Target, an ABM domain-containing protein from Oceanospirillaceae: MIRVLIERNIMDGLEDIYEESVRNILQSAIQAPGFLAGESMKDASNPLRRLTLSKWRSIQDWNNWNNSNQRTELMYKIDPMLSEPEKITILEHA

Starting design, a 79-residue minibinder: EEERRERAEEEARRRRREFYAEARAELQEKIRPLRRFFAGSGGGSKEGLRAFLKELLELFAARARANDERLARELRERQ

In silico complex, binder last:
């Protein structure tokens, strides 16, 4: 079991559109093999810094989703809203 | 051979990254002058601008999809 943290910085003024897009990608991820849980959060001290934290059965299931056509299609709308590329961190229990 | 295939795939990944960097910069330039309109609390003016931005993002998504299809086709034709 692993957790995946995705950090994003969005451009000012795009908050509502970004939140809609993130809901769509999370709803699609629920259908992916190995998805266990996911949530979207924002940095309380910097609201343009956004995070998603998800749980997956395995690193292989995450890689399959991360490289899937489904994720790729949804990310076409998210990537342009980011001031820099997203940062993905794979986390395991210590 | 294997080395030539690997270099072609790496070049395709590099061109894909450059495409997204250019698309992101173009969108940022189009959005920058509009951000002042989003600073207001008026709902009606924000709805029209939000709709415009959604259409712009759909256009970029279509361009990105077309670019990915073009790069994949080019890789197949070289094999």
């Amino acid at each position: 079991m692993i957790r995946v943290l995705i950090e994003r910085n969005i451009m000012d003024g795009l908050e509502d559109i970004y939140e809609e897009s993130v809901r769509n990608i999370l709803q699609s991820a629920i259908q992916a093999p190995g998805f266990l849980a996911g949530e979207s959060m924002k940095d309380a001290s910097n609201p343009l810094r956004r995070l998603t934290l998800s749980k997956w059965r395995s690193i292989q299931d995450w890689n399959n989703w991360n490289n899937s056509n489904q994720r790729t299609e949804l990310m076409y709308k998210i990537d342009p809203m980011l001031s820099e590329p997203e940062k993905i961190t794979i986390l395991e229990h210590a | 051979e294997e080395e030539r295939r690997e270099r072609a795939e790496e070049e395709a990944r590099r061109r894909r990254r450059e495409f997204y960097a250019e698309a992101r910069a173009e969108l940022q330039e189009k959005i920058r002058p509009l951000r002042r309109f989003f600073a207001g609390s008026g709902g009606g003016s924000k709805e029209g601008l939000r709709a415009f931005l959604k259409e712009l993002l759909e256009l970029f998504a279509a361009r990105a999809r077309a670019n990915d299809e073009r790069l994949a086709r080019e890789l197949r034709e070289r094999q």

The site combined target helix residues, including Ile17, Glu20, Glu73, Tyr76, Lys77, Asp79 and Pro80, with loop residues such as Met11, Asp12, Leu14 and Leu82. The binder's first helix lay mainly against the loops, and its second against the helices. All structures and binding outcomes here came from a model, and none was measured. Each variant was compared with the parent sequence, meaning the best design up to that point.

The takeaway for Arg24Tyr/Ala61Val was a large drop in predicted binding. The binder's Arg24 had hydrogen-bonded to the backbone of target Asp79 and Leu82, while Ala61 sat against target Tyr76. Tyrosine lacks arginine's reach and multiple donors, and valine adds bulk, but the variant could not be placed reliably enough to tell which mattered.

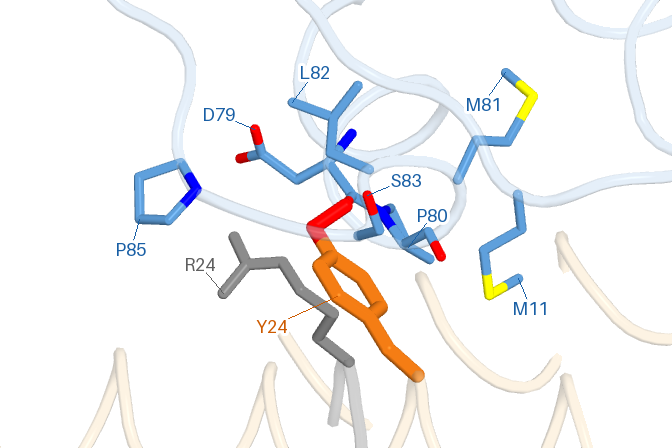
Arg24Tyr near target Asp79 and Leu82, with the old side chain gray, the new one orange and target residues blue. In every panel, a dashed line is a polar contact in that particular model; some don't hold up in repeat predictions, and the text doesn't count them.

What Arg24Gly/Lys54Arg did was reduce predicted binding. Arginine at 54 kept the salt bridge to target Glu20, though not the packing on Ile17. Glycine at 24 gave up the backbone hydrogen bonds, a plausible cause, and binder Leu27 also lost target Met11.

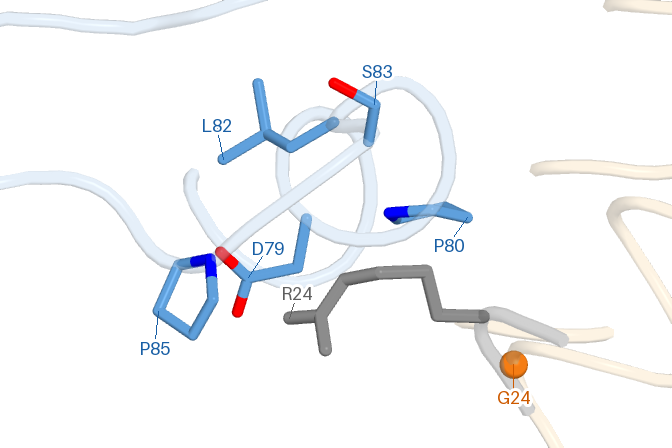
Arg24Gly near target Asp79, Pro80 and Leu82.

With Arg50His/Asp68His swapped in, the design ended up a weaker predicted binder. Both histidines kept the existing packing, on target Ile17 and Tyr76 respectively. However, the hydrogen bond from binder Asp68 to Tyr76 disappeared, suggesting that a short carboxylate suited that tyrosine better.

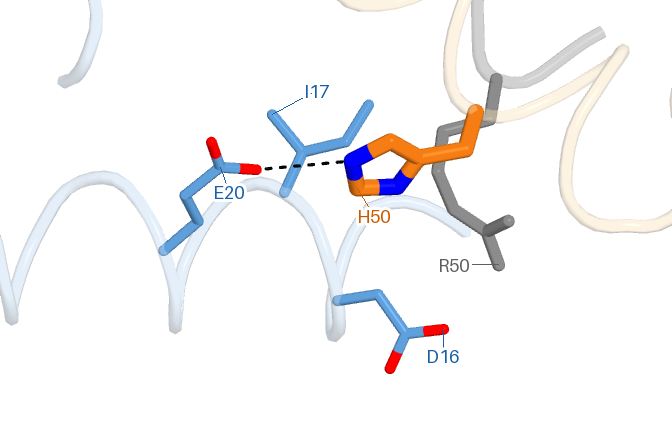
Arg50His near target Asp16, Ile17 and Glu20.

Benchmarked against the parent sequence, Arg16Trp/Gln28Tyr ranked far lower for predicted binding. The binder's Arg16 had only grazed target Thr72 and Tyr76, and Gln28 had rested on target Met11. Either new ring might have crowded the interface, but no trustworthy complex emerged to show it.

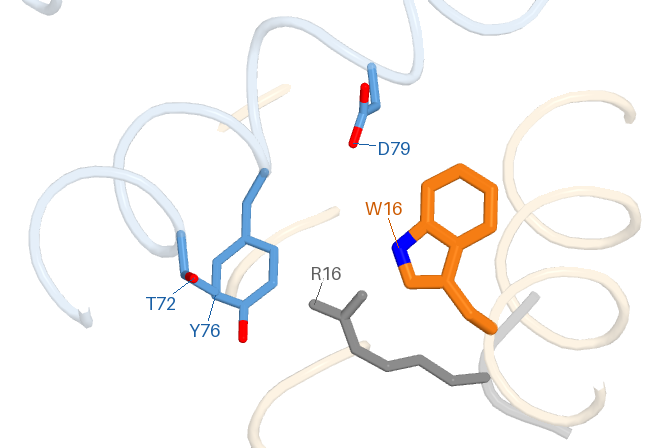
Arg16Trp laid onto the earlier design's pose, near target Thr72, Tyr76 and Asp79.

Judged against the parent sequence, the Arg24Tyr/Arg65His variant's modelled hold was far looser, and its position uncertain. Besides Arg24, it removed the arginine that paired with target Glu73 and leaned on Tyr76. A short, mostly neutral histidine would be a poor substitute in that salt bridge.

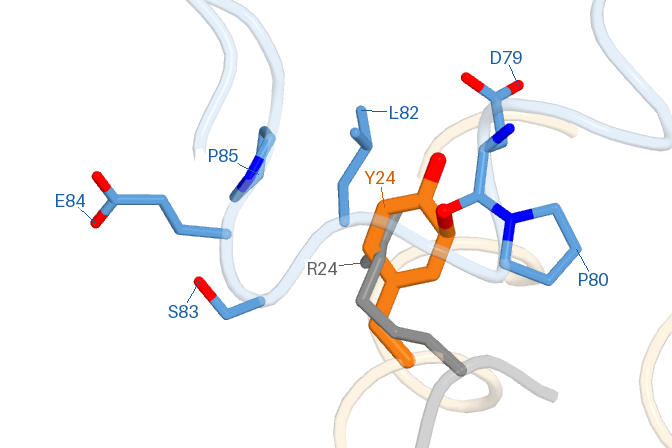
Arg24Tyr near target Asp79, Leu82 and Glu84.

From what the model said, Arg24His/Arg35Gln/Asp68Glu likely diminished binding greatly. The original side chains had met the target backbone at Asp79 and Leu82, packed on Asp12 and hydrogen-bonded to Tyr76, respectively. Removing positive charge near acidic residues may have hurt, although no dependable binding geometry was found.

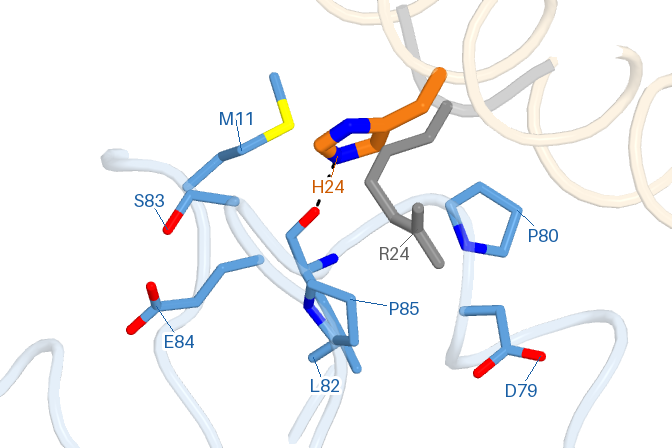
Arg24His near target Asp79, Leu82 and Glu84.

For Gln28Phe/Ile31Leu, the takeaway was that predicted binding deteriorated sharply. These positions had covered target Met11 and Leu14, so hydrophobic replacements looked chemically reasonable. Yet the model could not settle on an arrangement, perhaps because shape mattered here as much as hydrophobicity.

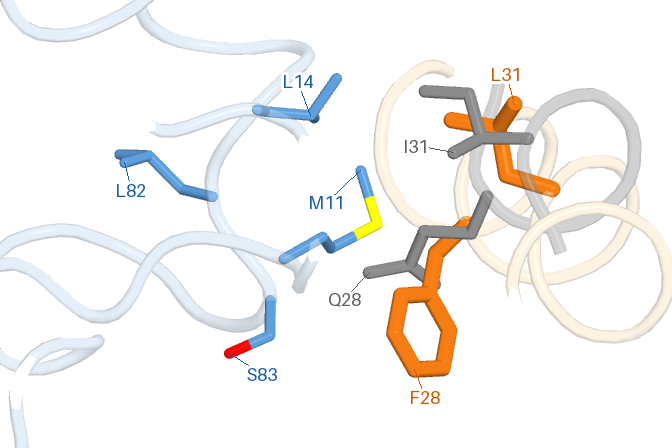
Gln28Phe/Ile31Leu near target Met11 and Leu14.

What Arg24Tyr/Glu58Lys did was cut predicted binding severely, leaving the placement in doubt. The binder's Glu58 had formed a salt bridge with target Lys77, which a lysine would be expected to repel. Since Arg24 went too, the charge reversal could not be blamed separately.

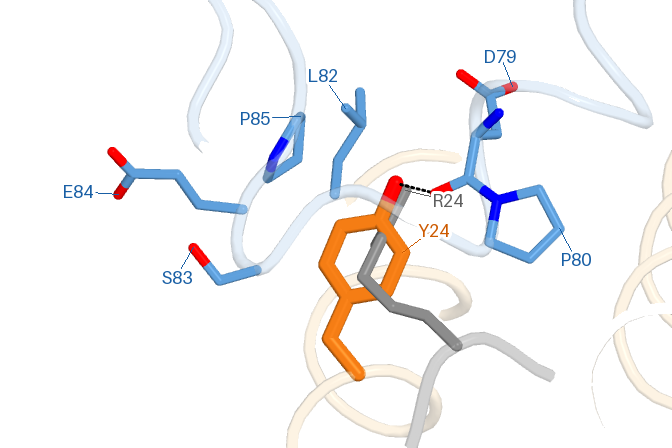
Arg24Tyr near target Asp79, Pro80 and Leu82.

Swapping in Leu27Val/Lys54Arg left predicted binding about the same, and the starting design remained the parent sequence. The smaller valine kept target Pro80 but lost Met11, and arginine preserved the bridge to target Glu20. In possible compensation, binder Gln28 gained a hydrogen bond to the Pro80 backbone and Phe60 reached target Tyr76. This tolerance of Lys54Arg pointed toward Arg24Gly as the earlier liability.

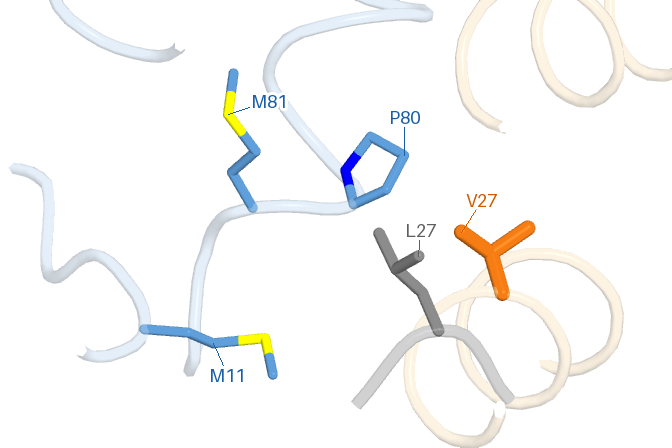
Leu27Val near target Met11, Pro80 and Met81.

Set against the parent sequence, Gln28Lys/Ala64Tyr ranked far higher for predicted binding, and both mutations were carried forward. Lysine packed on target Met11 as glutamine had. Where alanine had touched only target Tyr76, the tyrosine spread across Tyr76, Asp79 and Pro80. Aromatic rings pack well on proline and on each other, so this broader coverage was the likelier source of the gain, though it was not tested alone. It came despite binder Arg24 losing its hydrogen bond to the Asp79 backbone.

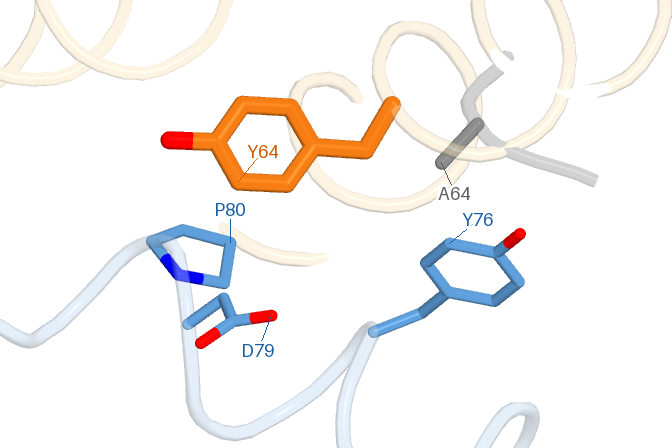
Ala64Tyr near target Tyr76, Asp79 and Pro80.

The Tyr20Met/Lys28Ser variant's modelled hold was neither firmer nor looser than that of the new parent sequence, and it was not kept. Methionine took over the packing on target Asp79, and serine still touched Met11. Apparently neither the ring at 20 nor the positive charge at 28 was essential.

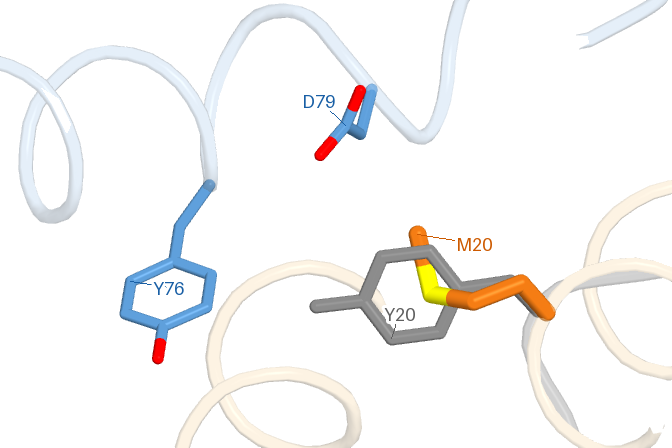
Tyr20Met near target Tyr76 and Asp79.

According to the model, Leu27Val/Phe60Gln likely enhanced binding, and this became the parent sequence. Valine retained target Met11 and released Pro80, while glutamine stayed on Pro80. Elsewhere, binder Ile31 gained Met11, Leu53 regained target Ile17, and Arg24 traded its hydrogen bond to target Leu82 for packing. Smaller side chains may have let the helices settle differently. Leu27Val had brought no gain in its earlier setting, so the credit remained shared.

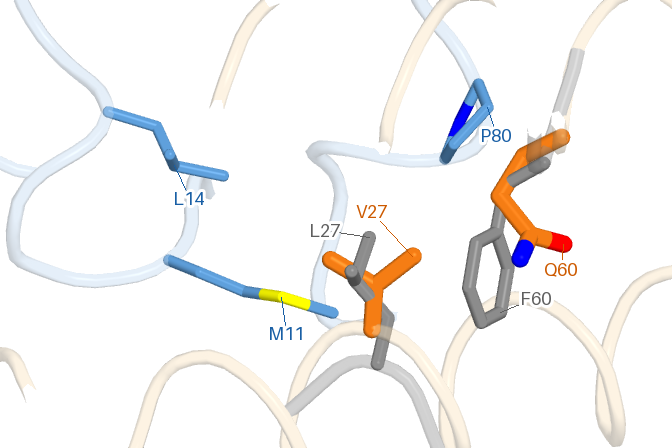
Leu27Val/Phe60Gln near target Met11, Leu14 and Pro80.

The takeaway for Ile31Asn/Arg35Ala/Arg65Glu was a steep fall in predicted binding, with no convincing complex. The mutations put a polar group where isoleucine had covered target Met11 and Leu14, removed the side chain resting on Asp12, and turned the partner of target Glu73 into a like charge. Any of these could have contributed.

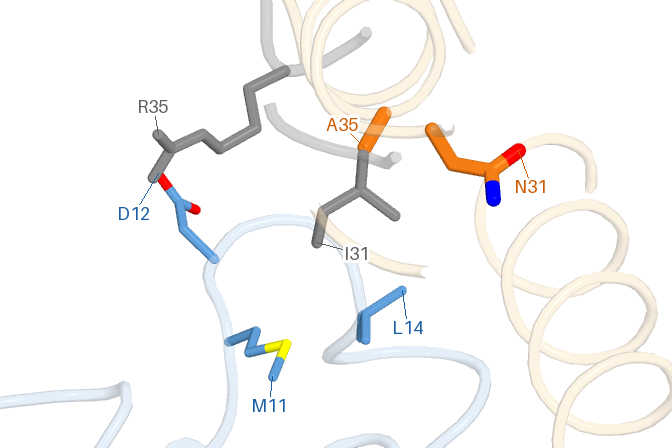
Ile31Asn/Arg35Ala laid onto the earlier design's pose, near target Met11, Asp12 and Leu14.

What Arg24Lys/Arg35Gln did was lower predicted binding drastically. By then, binder Arg24 formed a salt bridge with target Asp79 and lay along Leu82, Glu84 and Pro85. Lysine kept the charge but lacked the flat guanidinium group, which may have mattered. The variant's placement was unreliable, though, and the change at 35, beside target Asp12, could also have been responsible.

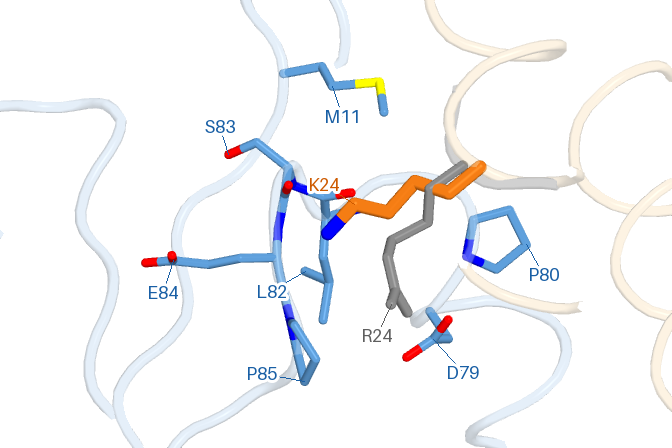
Arg24Lys laid onto the earlier design's pose, near target Asp79, Leu82 and Glu84.

With Pro33Ala/Arg35Glu swapped in, the design became a weaker predicted binder. Position 33 had no lasting contact before or after. Glutamate at 35 only brushed target Asp12 and Gly13, consistent with repulsion from the aspartate, although replacing proline could also have altered the binder's helix.

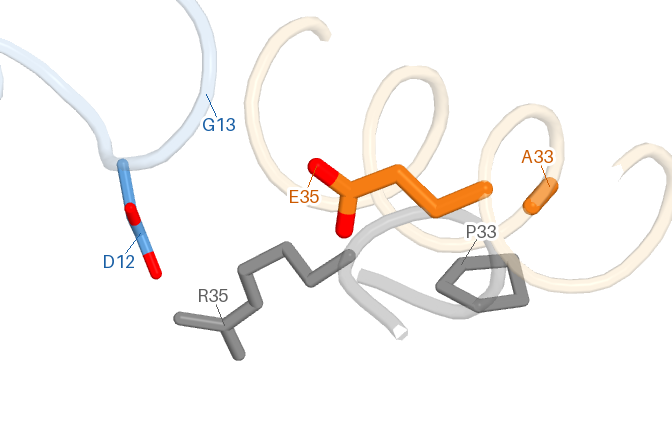
Arg35Glu/Pro33Ala near target Asp12 and Gly13, with the old binder laid onto the new pose.

Benchmarked against the parent sequence, Leu53Arg/Leu57Met/Tyr64Leu ranked far lower for predicted binding. The leucines had together covered target Leu14, Ile17, Pro80 and Met81, and Tyr64 had added a hydrogen bond to target Asp79 to its packing. None of the replacements stayed in contact. Putting a charge into this hydrophobic patch while removing the ring probably undermined the center of the interface.

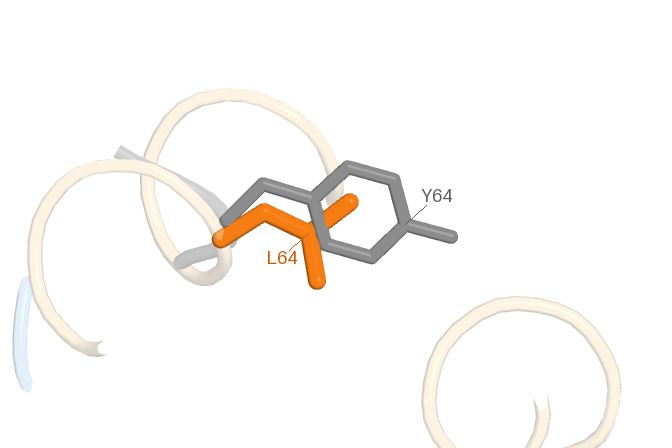
Tyr64Leu, with the old binder laid onto the new pose and no target residue drawn.

Judged against the parent sequence, the Ile31Val/Glu58Ser variant's modelled hold was looser. Valine, a carbon shorter, kept target Leu14 but lost Met11, and serine gave up a marginal contact with target Lys77. Binder Tyr64 also lost its hydrogen bond to Asp79. A new salt bridge between binder Arg35 and target Asp12 apparently did not compensate.

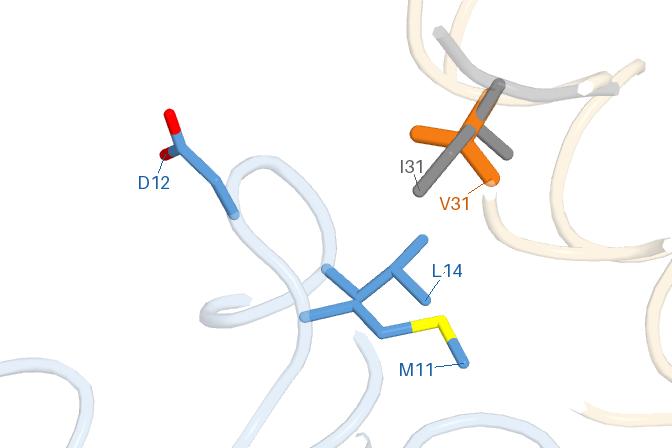
Ile31Val near target Met11, Asp12 and Leu14.

From what the model said, Lys54Trp/Tyr64His likely had little effect on binding, and the parent sequence stayed. Tryptophan exchanged the salt bridge for packing across target Ile17, Glu20 and Lys77. Histidine kept target Tyr76 but lost Asp79 and Pro80. A gain at one position may have offset a loss at the other.

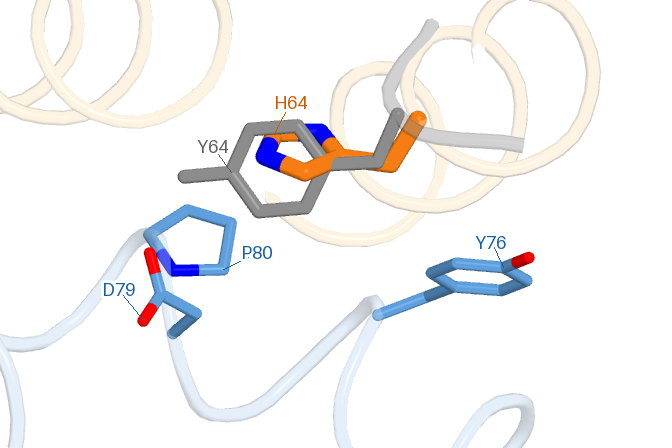
Tyr64His near target Tyr76, Asp79 and Pro80.

For Glu6Arg/Ala23Gly/Lys54Asp, the takeaway was that predicted binding improved, and all three were kept. Positions 6 and 23 made no lasting contacts. Aspartate at 54 gave up the bridge to target Glu20 and only skimmed Ile17 and Lys77. Binder Arg24 gained target Pro80 and Leu57 gained Lys77, while Tyr64 lost its hydrogen bond. These contacts did not clearly explain the improvement.

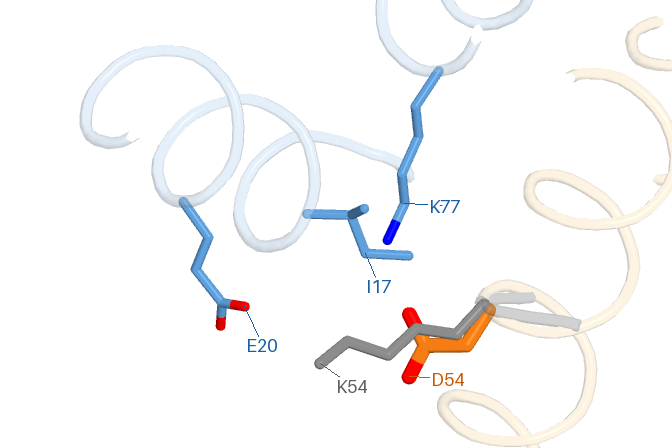
Lys54Asp near target Ile17, Glu20 and Lys77.

That variant was the best overall, with a confidently modelled interface and far better predicted binding than the start. It carried Glu6Arg, Ala23Gly, Leu27Val, Gln28Lys, Lys54Asp, Phe60Gln and Ala64Tyr.

Final design: EEERRRRAEEEARRRRREFYAEGRAEVKEKIRPLRRFFAGSGGGSKEGLRAFLDELLELQAARYRANDERLARELRERQ

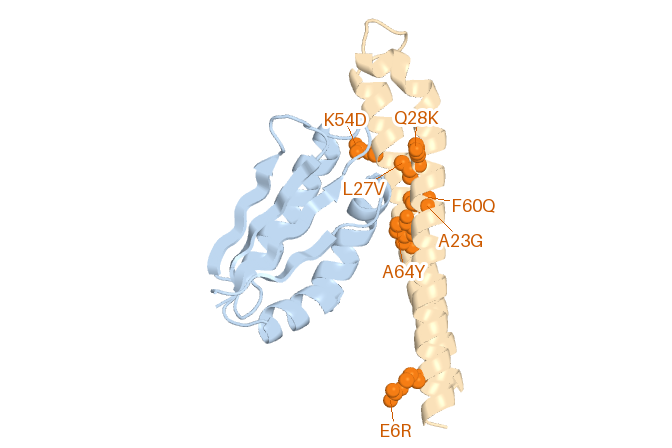
The final complex, with the target pale blue, the binder pale orange and side chains that differ from the start as orange spheres.

With mutations always made in groups, any rule for a single position remained an inference. The predictions favored a hydrophobic center: binder Val27 and Ile31 on target Met11, Ile31 and Leu53 on Leu14, and Leu57 across Ile17, Pro80 and Met81. Beside it, they favored an aromatic ring at binder position 64, preferably tyrosine, covering target Tyr76, Asp79 and Pro80.

Around that center, the predictions favored arginine at binder position 24, against target Asp79 and the following loop; every variant replacing it fared worse. They also favored keeping binder Arg50 opposite target Glu20, Glu58 opposite Lys77, Arg65 opposite Glu73 and Asp68 on Tyr76. Arg35 seemed worth retaining, although it was not among the final contacts. Binder positions 20, 54 and 60 were more forgiving. The changes to avoid, by these predictions, were aromatic rings at 28, substitutions of Ile31, a charge at 53, and like charges facing target Asp12, Glu73 or Lys77.